A tryptophan on a helix, with an arginine in the loop beside it, marks this binding site on a type I restriction modification DNA specificity domain protein from Bacillota.

The target sequence, which may be a single domain of the protein, is: MTLTWEQRKLGDCLTERVESMPEGELLSVTINNGIKKFSELGRHDNSNDDKSKYKKVCVGDIAYNSMRMWQGASGYSPYEGIVSPAYTVLSPNSGINSKCLAYQFKLPEMIHTFQINSQGITSDNWNLKYPALSEIEVFVSRNEHEQAQIAEYFEKLDNLITLHQRKLVVYVGGNIDVK

The starting binder is a nanobody: QVQLQESGGGLVQPGSSLRLSCAASGFTFSTYGMHWVRQAPGKGPEWVSIIIGTGIFANYATSVKGRFSISRDNPSKTLYLQMNSLRPEDSAVYYCARDSDDVPPDSIWEEFFEYRGQGTQVTVSS

A model of the two together, with the target as the first chain:
């Protein structure tokens, strides 16, 4: 079967979620490991006690660090929770598999596109807010089922890469001396 | 344990070039972005440059753009900073630092320094 791709604006695929939620699981967007619970990262919580402006994240949303999108700081959320108002949260529109799109955001050509579309050329932080993101074009499969198959394929590859890296670390860290 | 060791600094005249190196160990080098930061005496740290884990994209502070070039060699786990057209205001201790995987957008950027080396001194003297 030949996949059929069409070019669409990200604004047609994803809608910004701006809903506030003052309590919930605090989430963070990592570059290499997607969205994680902040409590699992072992870092000091610099957040304000007042979370009245924190943004809601639903299962299936994509969240990204608008200043680090060009570094791959985006991810599909498997959690319901909250993020700092400095993150941007995206809910998938009808017919969009957000997990598939989240993998596409990590591709080198997408990272390059995010870099050239980022604002703030005079600063050490390059911002890509939702209005600018929404105008970026992406190729998507014509139907959600094909998108889901693509997401499953990438997820399996990620699992294989992670297991291989863990085995390498164990060998180096364990200093194997069996014979 | 993450270890970073900078080298290649020295005393040079304005307009000169230097190439800094940073040897990395204790982590999967190719999966992390890497920074150069510098700190002049009596001043706070100043971000200089970043290169992503694959090495295909880099970014620079406006004060060094066009003069400095960051690169990496992932097989040898080495990060580089080529510094051209050096000026007295480039004098500082230069540190390499591993990019944090998880720093939120409103964090203080000093958290990039969780893993950094001891630094290498660059002095540009007229």
């Amino acid at each position: 079967m030949t996949l059929t791709w069409e070019q669409r604006k990200l604004g047609d695929c994803l809608t910004e979620r701006v809903e506030s939620m003052p309590e919930g699981e605090l989430l963070s967007v990592t570059i290499n490991n997607g969205i994680k619970k902040f409590s699992e990262l072992g870092r000091h919580d610099n957040s304000n006690d007042d979370k009245s402006k924190y943004k809601k994240v639903c299962v299936g949303d994509i969240a990204y660090n608008s200043m680090r999108m060009w570094q791959g700081a985006s991810g599909y959320s498997p959690y319901e929770g909250i993020v700092s108002p400095a993150y941007t949260v995206l809910s998938p529109n009808s017919g969009i598999n957000s997990k598939c799109l989240a993998y596409q955001f990590k591709l080198p050509e997408m990272i390059h596109t995010f870099q050239i579309n980022s604002q703030g050329i005079t600063s050490d932080n390059w911002n890509l807010k939702y209005p600018a993101l929404s105008e970026i074009e992406v190729f998507v499969s014509r139907n959600e089922h094909e998108q889901a198959q693509i997401a499953e394929y990438f997820e399996k590859l990620d699992n294989l890469i992670t297991l291989h890296q863990r085995k390498l670390v164990v060998y180096v860290g364990g200093n194997i001396d069996v014979k | 344990q993450v270890q970073l060791q900078e080298s290649g600094g020295g005393l040079v005249q304005p307009g000169s070039s230097l190439r800094l190196s940073c040897a990395a160990s204790g982590f999967t080098f190719s999966t992390y972005g890497m920074h150069w930061v510098r700190q002049a005496p009596g001043k706070g740290p100043e971000w200089v440059s970043i290169i992503i884990g694959t090495g295909i994209f880099a970014n620079y502070a406006t004060s060094v753009k066009g003069r400095f070039s960051i690169s990496r060699d992932n097989p040898s786990k080495t990060l580089y900073l080529q510094m051209n057209s050096l000026r007295p205001e480039d004098s500082a201790v230069y540190y390499c630092a591993r990019d944090s995987d998880d720093v939120p957008p409103d964090s203080i950027w000093e958290e990039f320094f969780e893993y950094r080396g001891q630094g290498t001194q660059v002095t540009v003297s007229s």

Residues are numbered sequentially along each chain, without an antibody numbering scheme. All structures and binding outcomes here are computed, and none has been tested by experiment.

In the starting model, the nanobody's CDR2 covers that tryptophan, target W70, and its neighbour Q71. CDR3 forms salt bridges with target R68 and R43 and reaches the loops around I31 and Y87. Every mutation is in the binder, and each mutant is built on and compared with the current lead, initially the starting design.

The first mutant is Y32S+N59L+P104L. Y32 has no steady target contact, N59 lies against target W70 and W126, and P104 rests on target Y87. The combination is predicted to weaken binding and is set aside. The model cannot place it reliably, so there are no new contacts to read. Disturbed packing on the aromatic residues is a possible cause, but no single mutation can be blamed.

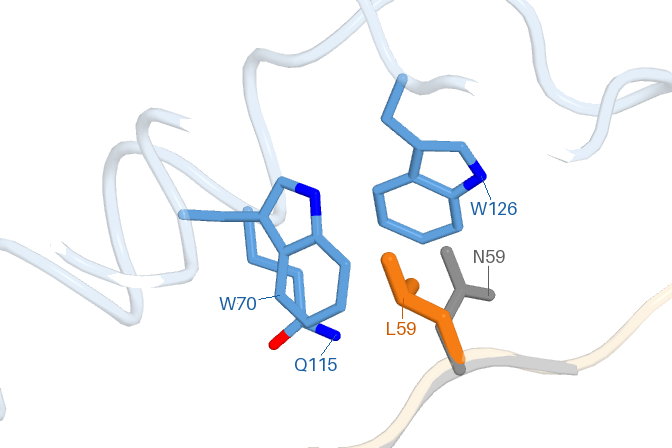
N59L, overlaid on the earlier pose near target W70, Q115 and W126, with the old side chain gray, the new one orange and target residues blue. The close-ups each come from a single predicted structure, whose polar contacts are dashed; the text follows the consensus of the predictions, so the two can differ.

V103P changes a CDR3 valine that only grazes target R43, N65 and R68. It is predicted to improve binding greatly, and this mutant becomes the current lead. The pose shifts, with P103 packing against target I31 and R68 and making a backbone hydrogen bond to N65. Elsewhere, the backbone of binder I108 gains a hydrogen bond to target R68 as that of S100 loses one. Proline restricts backbone motion, so it may hold the loop in a shape that fits this surface.

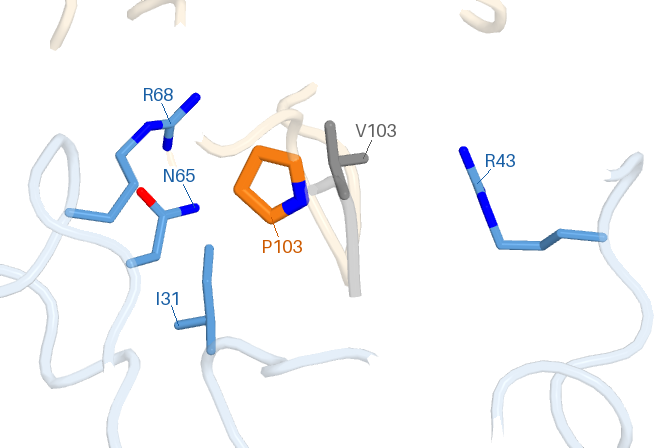
V103P with target I31, R43, N65 and R68.

In CDR2, F57N replaces a phenylalanine lying against target W70, Q115 and Q119. The prediction is stronger binding, so the mutation is carried forward. N57 still packs against W70 and Q115, and it adds hydrogen bonds to Q115 and to the target backbone at W70 and I111. Those bonds may help, or a smaller side chain may simply fit better beside these helices.

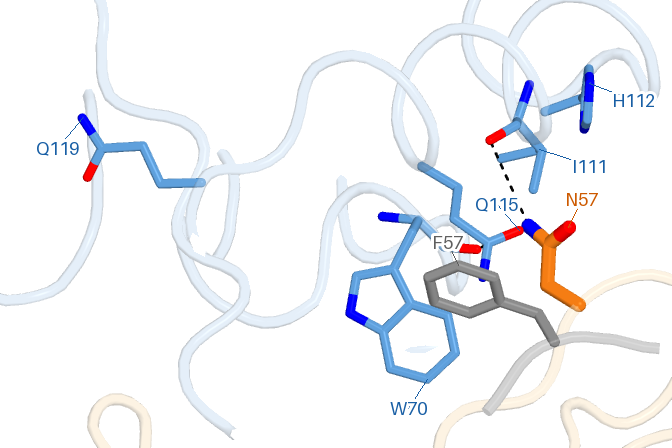
F57N with target W70, I111, H112, Q115 and Q119.

F112Y adds a hydroxyl to a CDR3 residue that has no lasting contact with the target. Predicted binding is essentially unchanged, and the current lead stays. The tyrosine finds no steady partner either, which probably explains the indifference.

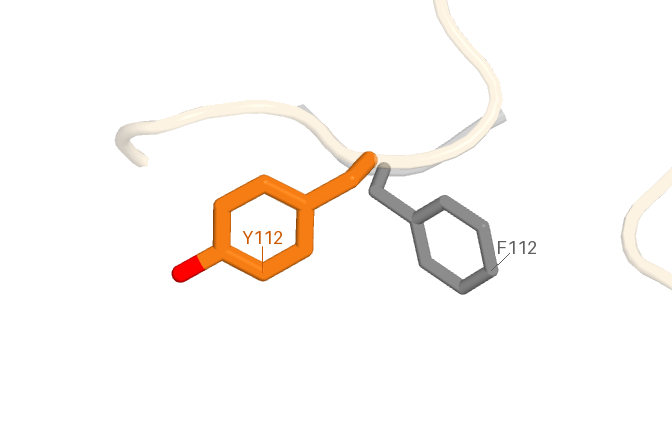
F112Y, with no target residue close enough to draw.

I108W enlarges a CDR3 residue that touches target W70 and W126 and hydrogen bonds through its backbone to R68. This mutant is predicted to bind about as well as the current lead and is not adopted. W108 keeps those contacts, reaches target M67 and hydrogen bonds to the backbone of D124. However, binder I56 and N57 lose some of their interactions with target I111, so gains and losses may cancel.

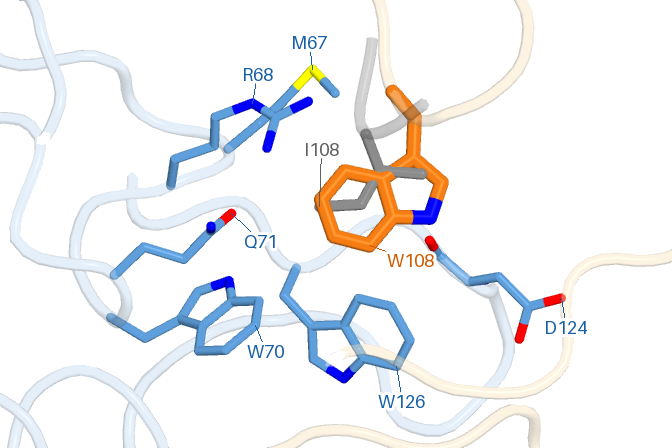
I108W with target M67, R68, W70, Q71, D124 and W126.

I108R puts a charge in place of the same isoleucine, next to target W70, W126 and R68. It is predicted to impair binding and is dropped. R108 forms a salt bridge with target D124 but gives up both the tryptophan packing and the backbone bond to R68. An ion pair seems a poor exchange for nonpolar contact here.

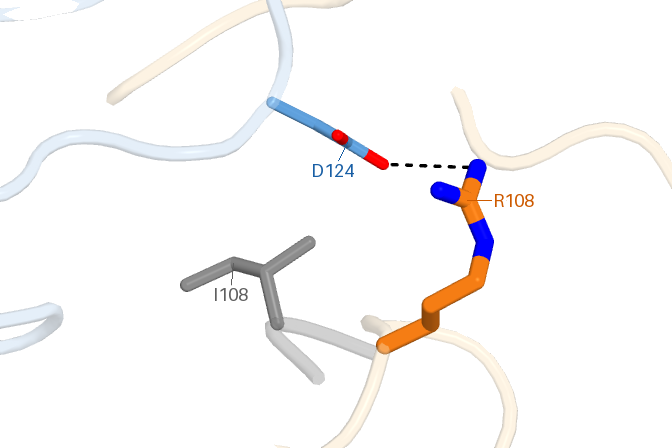
I108R with target D124, the earlier binder overlaid on the new pose.

I52P alters a CDR2 isoleucine that sits against target W70 and Q71. Binding is predicted to weaken, so isoleucine stays. P52 touches W70 but no longer Q71, and binder T31 and W47 lose their contacts with target N32 and W126, respectively. Proline probably covers less surface here and may also distort the loop.

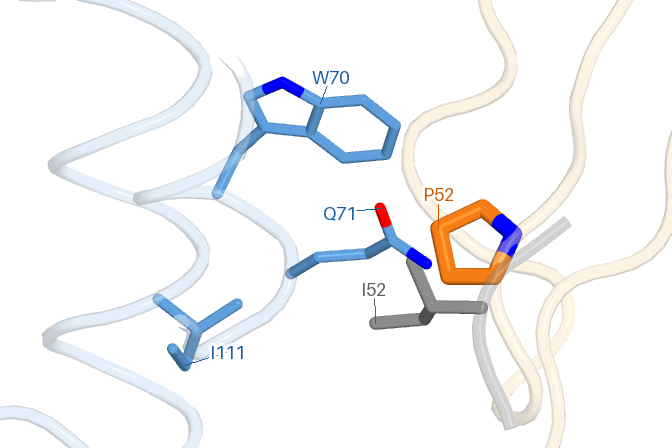
I52P with target W70, Q71 and I111.

D99E+D102V+I108Y changes several parts of CDR3. D99 pairs with target R68 and hydrogen bonds to Q71. D102 pairs with target R43, hydrogen bonds to S28 and touches T30 and L41, while I108 meets target R68, W70 and W126. Together the mutations are predicted to impair binding, and none is kept. E99 touches I31 and retains the Q71 bond without the salt bridge, and V102 keeps only its packing on T30 and L41. Y108 lies against target M67, D124 and W126, still bonded to R68. Losing the polar network of D102 is a plausible cause, though this mutant does not isolate it.

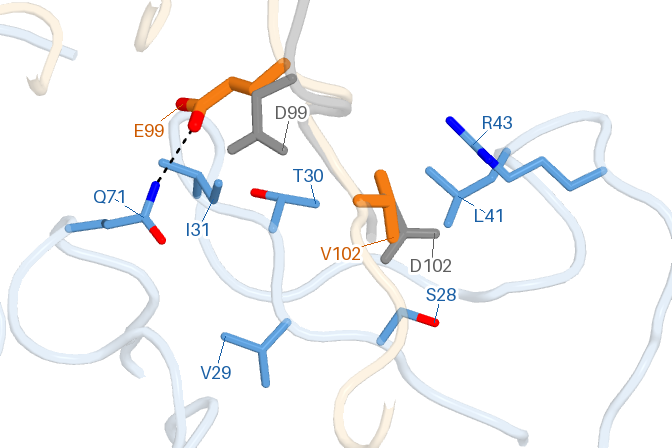
D102V and D99E with target S28, T30, I31, L41, R43 and Q71.

N59G+D99W+P103V replaces the asparagine on target W70 and W126, the aspartate bonded to target R68 and Q71, and the proline on target I31 and R68. Predicted binding weakens sharply, and the current lead stands. No trustworthy pose emerges to explain why. Removing a side chain, adding bulk at a polar spot and undoing the helpful proline could each contribute.

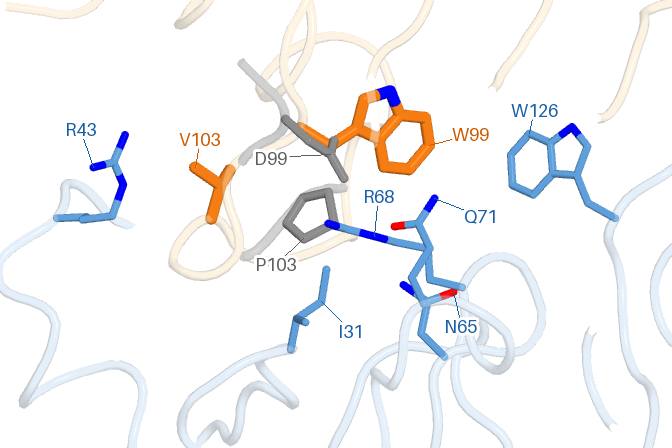
D99W and P103V with target I31, R43, N65, R68, Q71 and W126.

I56V+N57A+I108W spans CDR2 and CDR3. Binder I56 touches target P108 and I111, N57 hydrogen bonds to target W70, I111 and Q115, and binder I108 contacts target R68, W70 and W126. This mutant is predicted to strengthen binding and becomes the current lead, with all three mutations retained. V56 has no steady contact, A57 touches only W70, and binder D99 loses its bond to target Q71. W108 spreads across target M67, R68, Q71 and W126 while keeping the backbone bond to R68. Since I108W alone makes little difference, the smaller CDR2 side chains may help on their own or may let the tryptophan settle better. The hydrogen bonds of N57 appear dispensable in this setting.

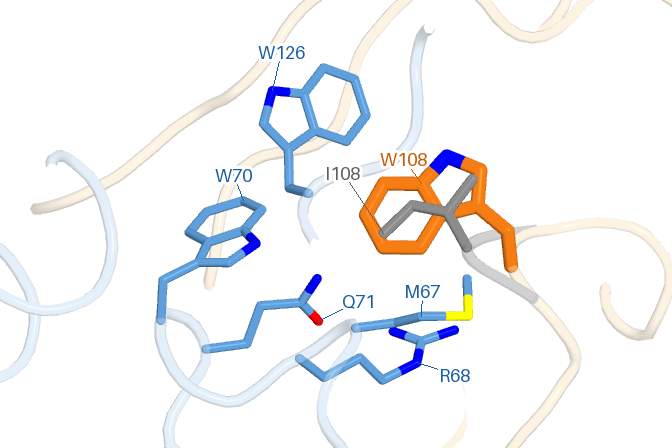
I108W with target M67, R68, W70, Q71 and W126.

Next comes A58Y+P104D+P105W. The backbone of A58 bonds to target Q115, P104 brushes target R43 and N65, and P105 rests on target A86 and Y87. The set is predicted to impair binding severely and is discarded. In a shifted pose, Y58 keeps the backbone bond and D104 touches Y87, but W105 leaves the proline's seat and only skims target N46. Binder W108 also loses its M67 packing and its bond to R68. Replacing adjacent prolines may reshape CDR3, although the individual effects cannot be separated.

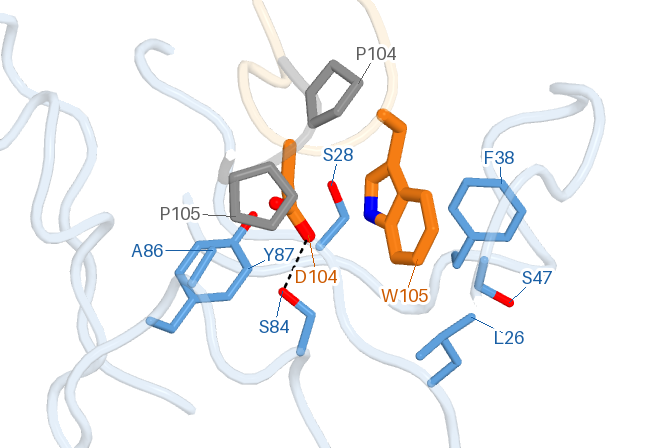
P105W and P104D near target S28, S84, A86 and Y87, the earlier binder overlaid on the new pose.

D101N removes the charge from a CDR3 residue that hydrogen bonds to target N32 and N33 and pairs backbone to backbone with I31. Predicted binding holds level, and the current lead keeps its aspartate. N101 preserves the I31 pairing and a bond to N32 but loses N33. This suggests that the retained bonds matter more than the charge.

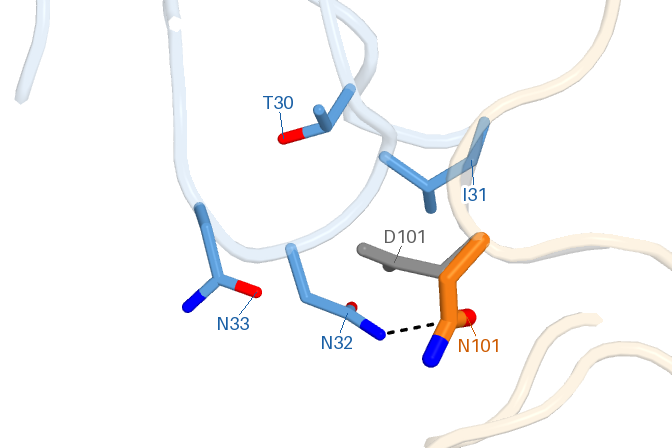
D101N with target T30, I31, N32 and N33.

D99Q replaces the aspartate that forms a salt bridge with target R68. The mutation has little effect on predicted binding and is not carried forward. Q99 instead touches target I31 and hydrogen bonds to Q71, while the backbone bond to R68 passes from binder W108 to P104. The new contacts apparently make up for the salt bridge.

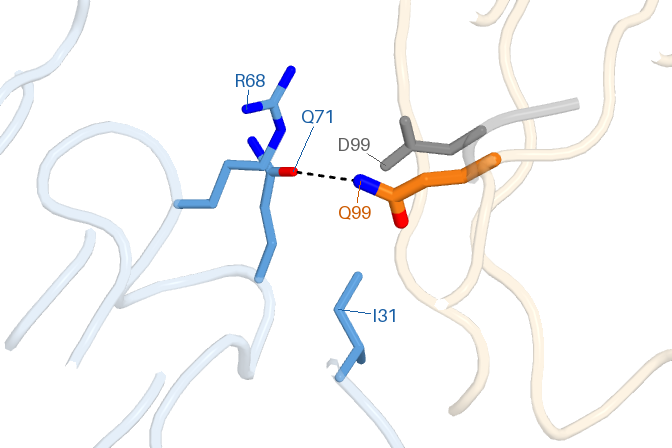
D99Q with target I31, R68 and Q71.

T54S trims a methyl group from a CDR2 residue with no persistent target contact. Binding is predicted to stay much the same, so threonine remains. Serine makes no steady contact either, consistent with a position that contributes little to the interface.

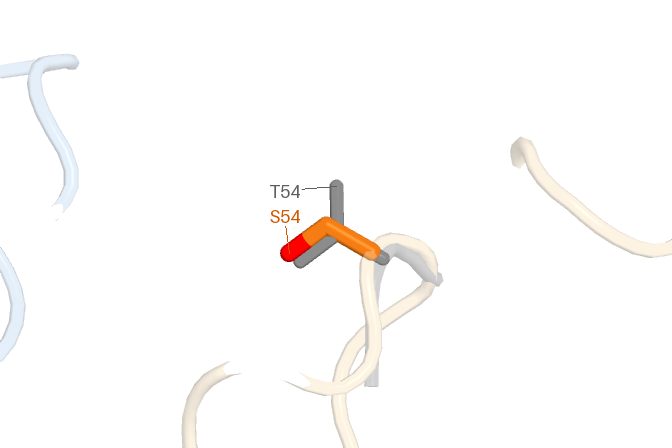
T54S, with no target residue near enough to show.

A57Q lengthens the alanine that rests on target W70. The longer side chain is predicted to weaken binding, and alanine is retained. Q57 packs against target W70, H112 and Q115 and hydrogen bonds to H112, so its own contacts do not explain the result. Binder W108 does lose touch with target M67, hinting that bulk at position 57 disturbs the fit elsewhere.

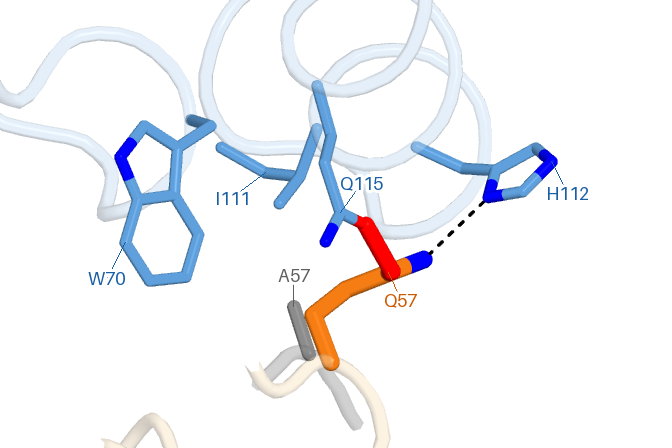
A57Q with target W70, I111, H112 and Q115.

In T31S+A58T+P103V, the original T31 and A58 bond through their backbones to target N32 and Q115, respectively, and P103 lies against target I31 and R68. The mutant is predicted to impair binding and is passed over. All of those contacts survive, so they offer no explanation. Loss of proline's rigidity would agree with the earlier V103P result, but the other mutations may share responsibility.

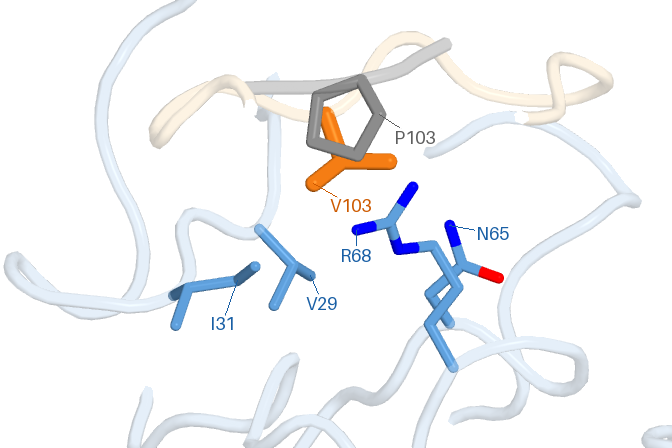
P103V with target V29, I31, N65 and R68.

The best design overall carries I56V+F57A+V103P+I108W relative to the start. It has a confidently modelled interface and is predicted to bind far more strongly than the starting nanobody.

Its sequence is: QVQLQESGGGLVQPGSSLRLSCAASGFTFSTYGMHWVRQAPGKGPEWVSIIIGTGVAANYATSVKGRFSISRDNPSKTLYLQMNSLRPEDSAVYYCARDSDDPPPDSWWEEFFEYRGQGTQVTVSS

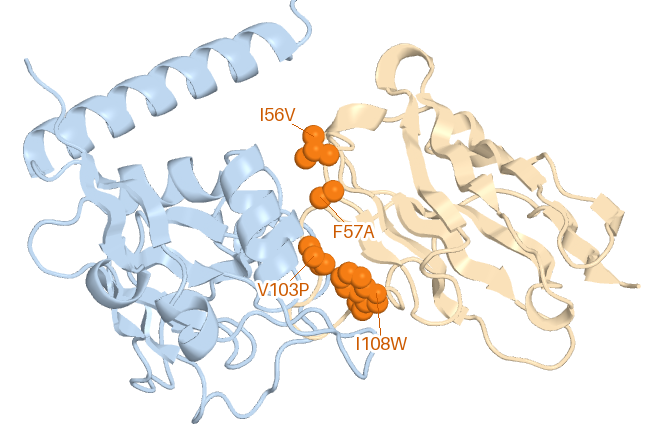
The whole final complex, with the target pale blue, the binder pale orange and the side chains that differ from the start as orange spheres.

Against this target, the predictions favor a CDR3 with proline at position 103, packed against target I31 and R68, which is the clearest gain from a single mutation. They favor a sizeable nonpolar side chain at binder position 108, beside target W126. Isoleucine and tryptophan both serve, and the best design pairs tryptophan with smaller residues at 56 and 57. Around target W70, the preferred arrangement has isoleucine at binder position 52 and a small residue at 57, with I50 and N59 alongside.

The favored designs also keep binder D102 paired with target R43 and binder P105 on target A86 and Y87, although these positions, like 59, are changed only in combinations. Charge matters less at binder positions 99 and 101, where glutamine and asparagine, respectively, are tolerated, and conservative changes at 54 and 112 offer nothing. The predictions argue against arginine at 108, proline at 52, phenylalanine or glutamine at 57, and combinations that remove the CDR3 prolines.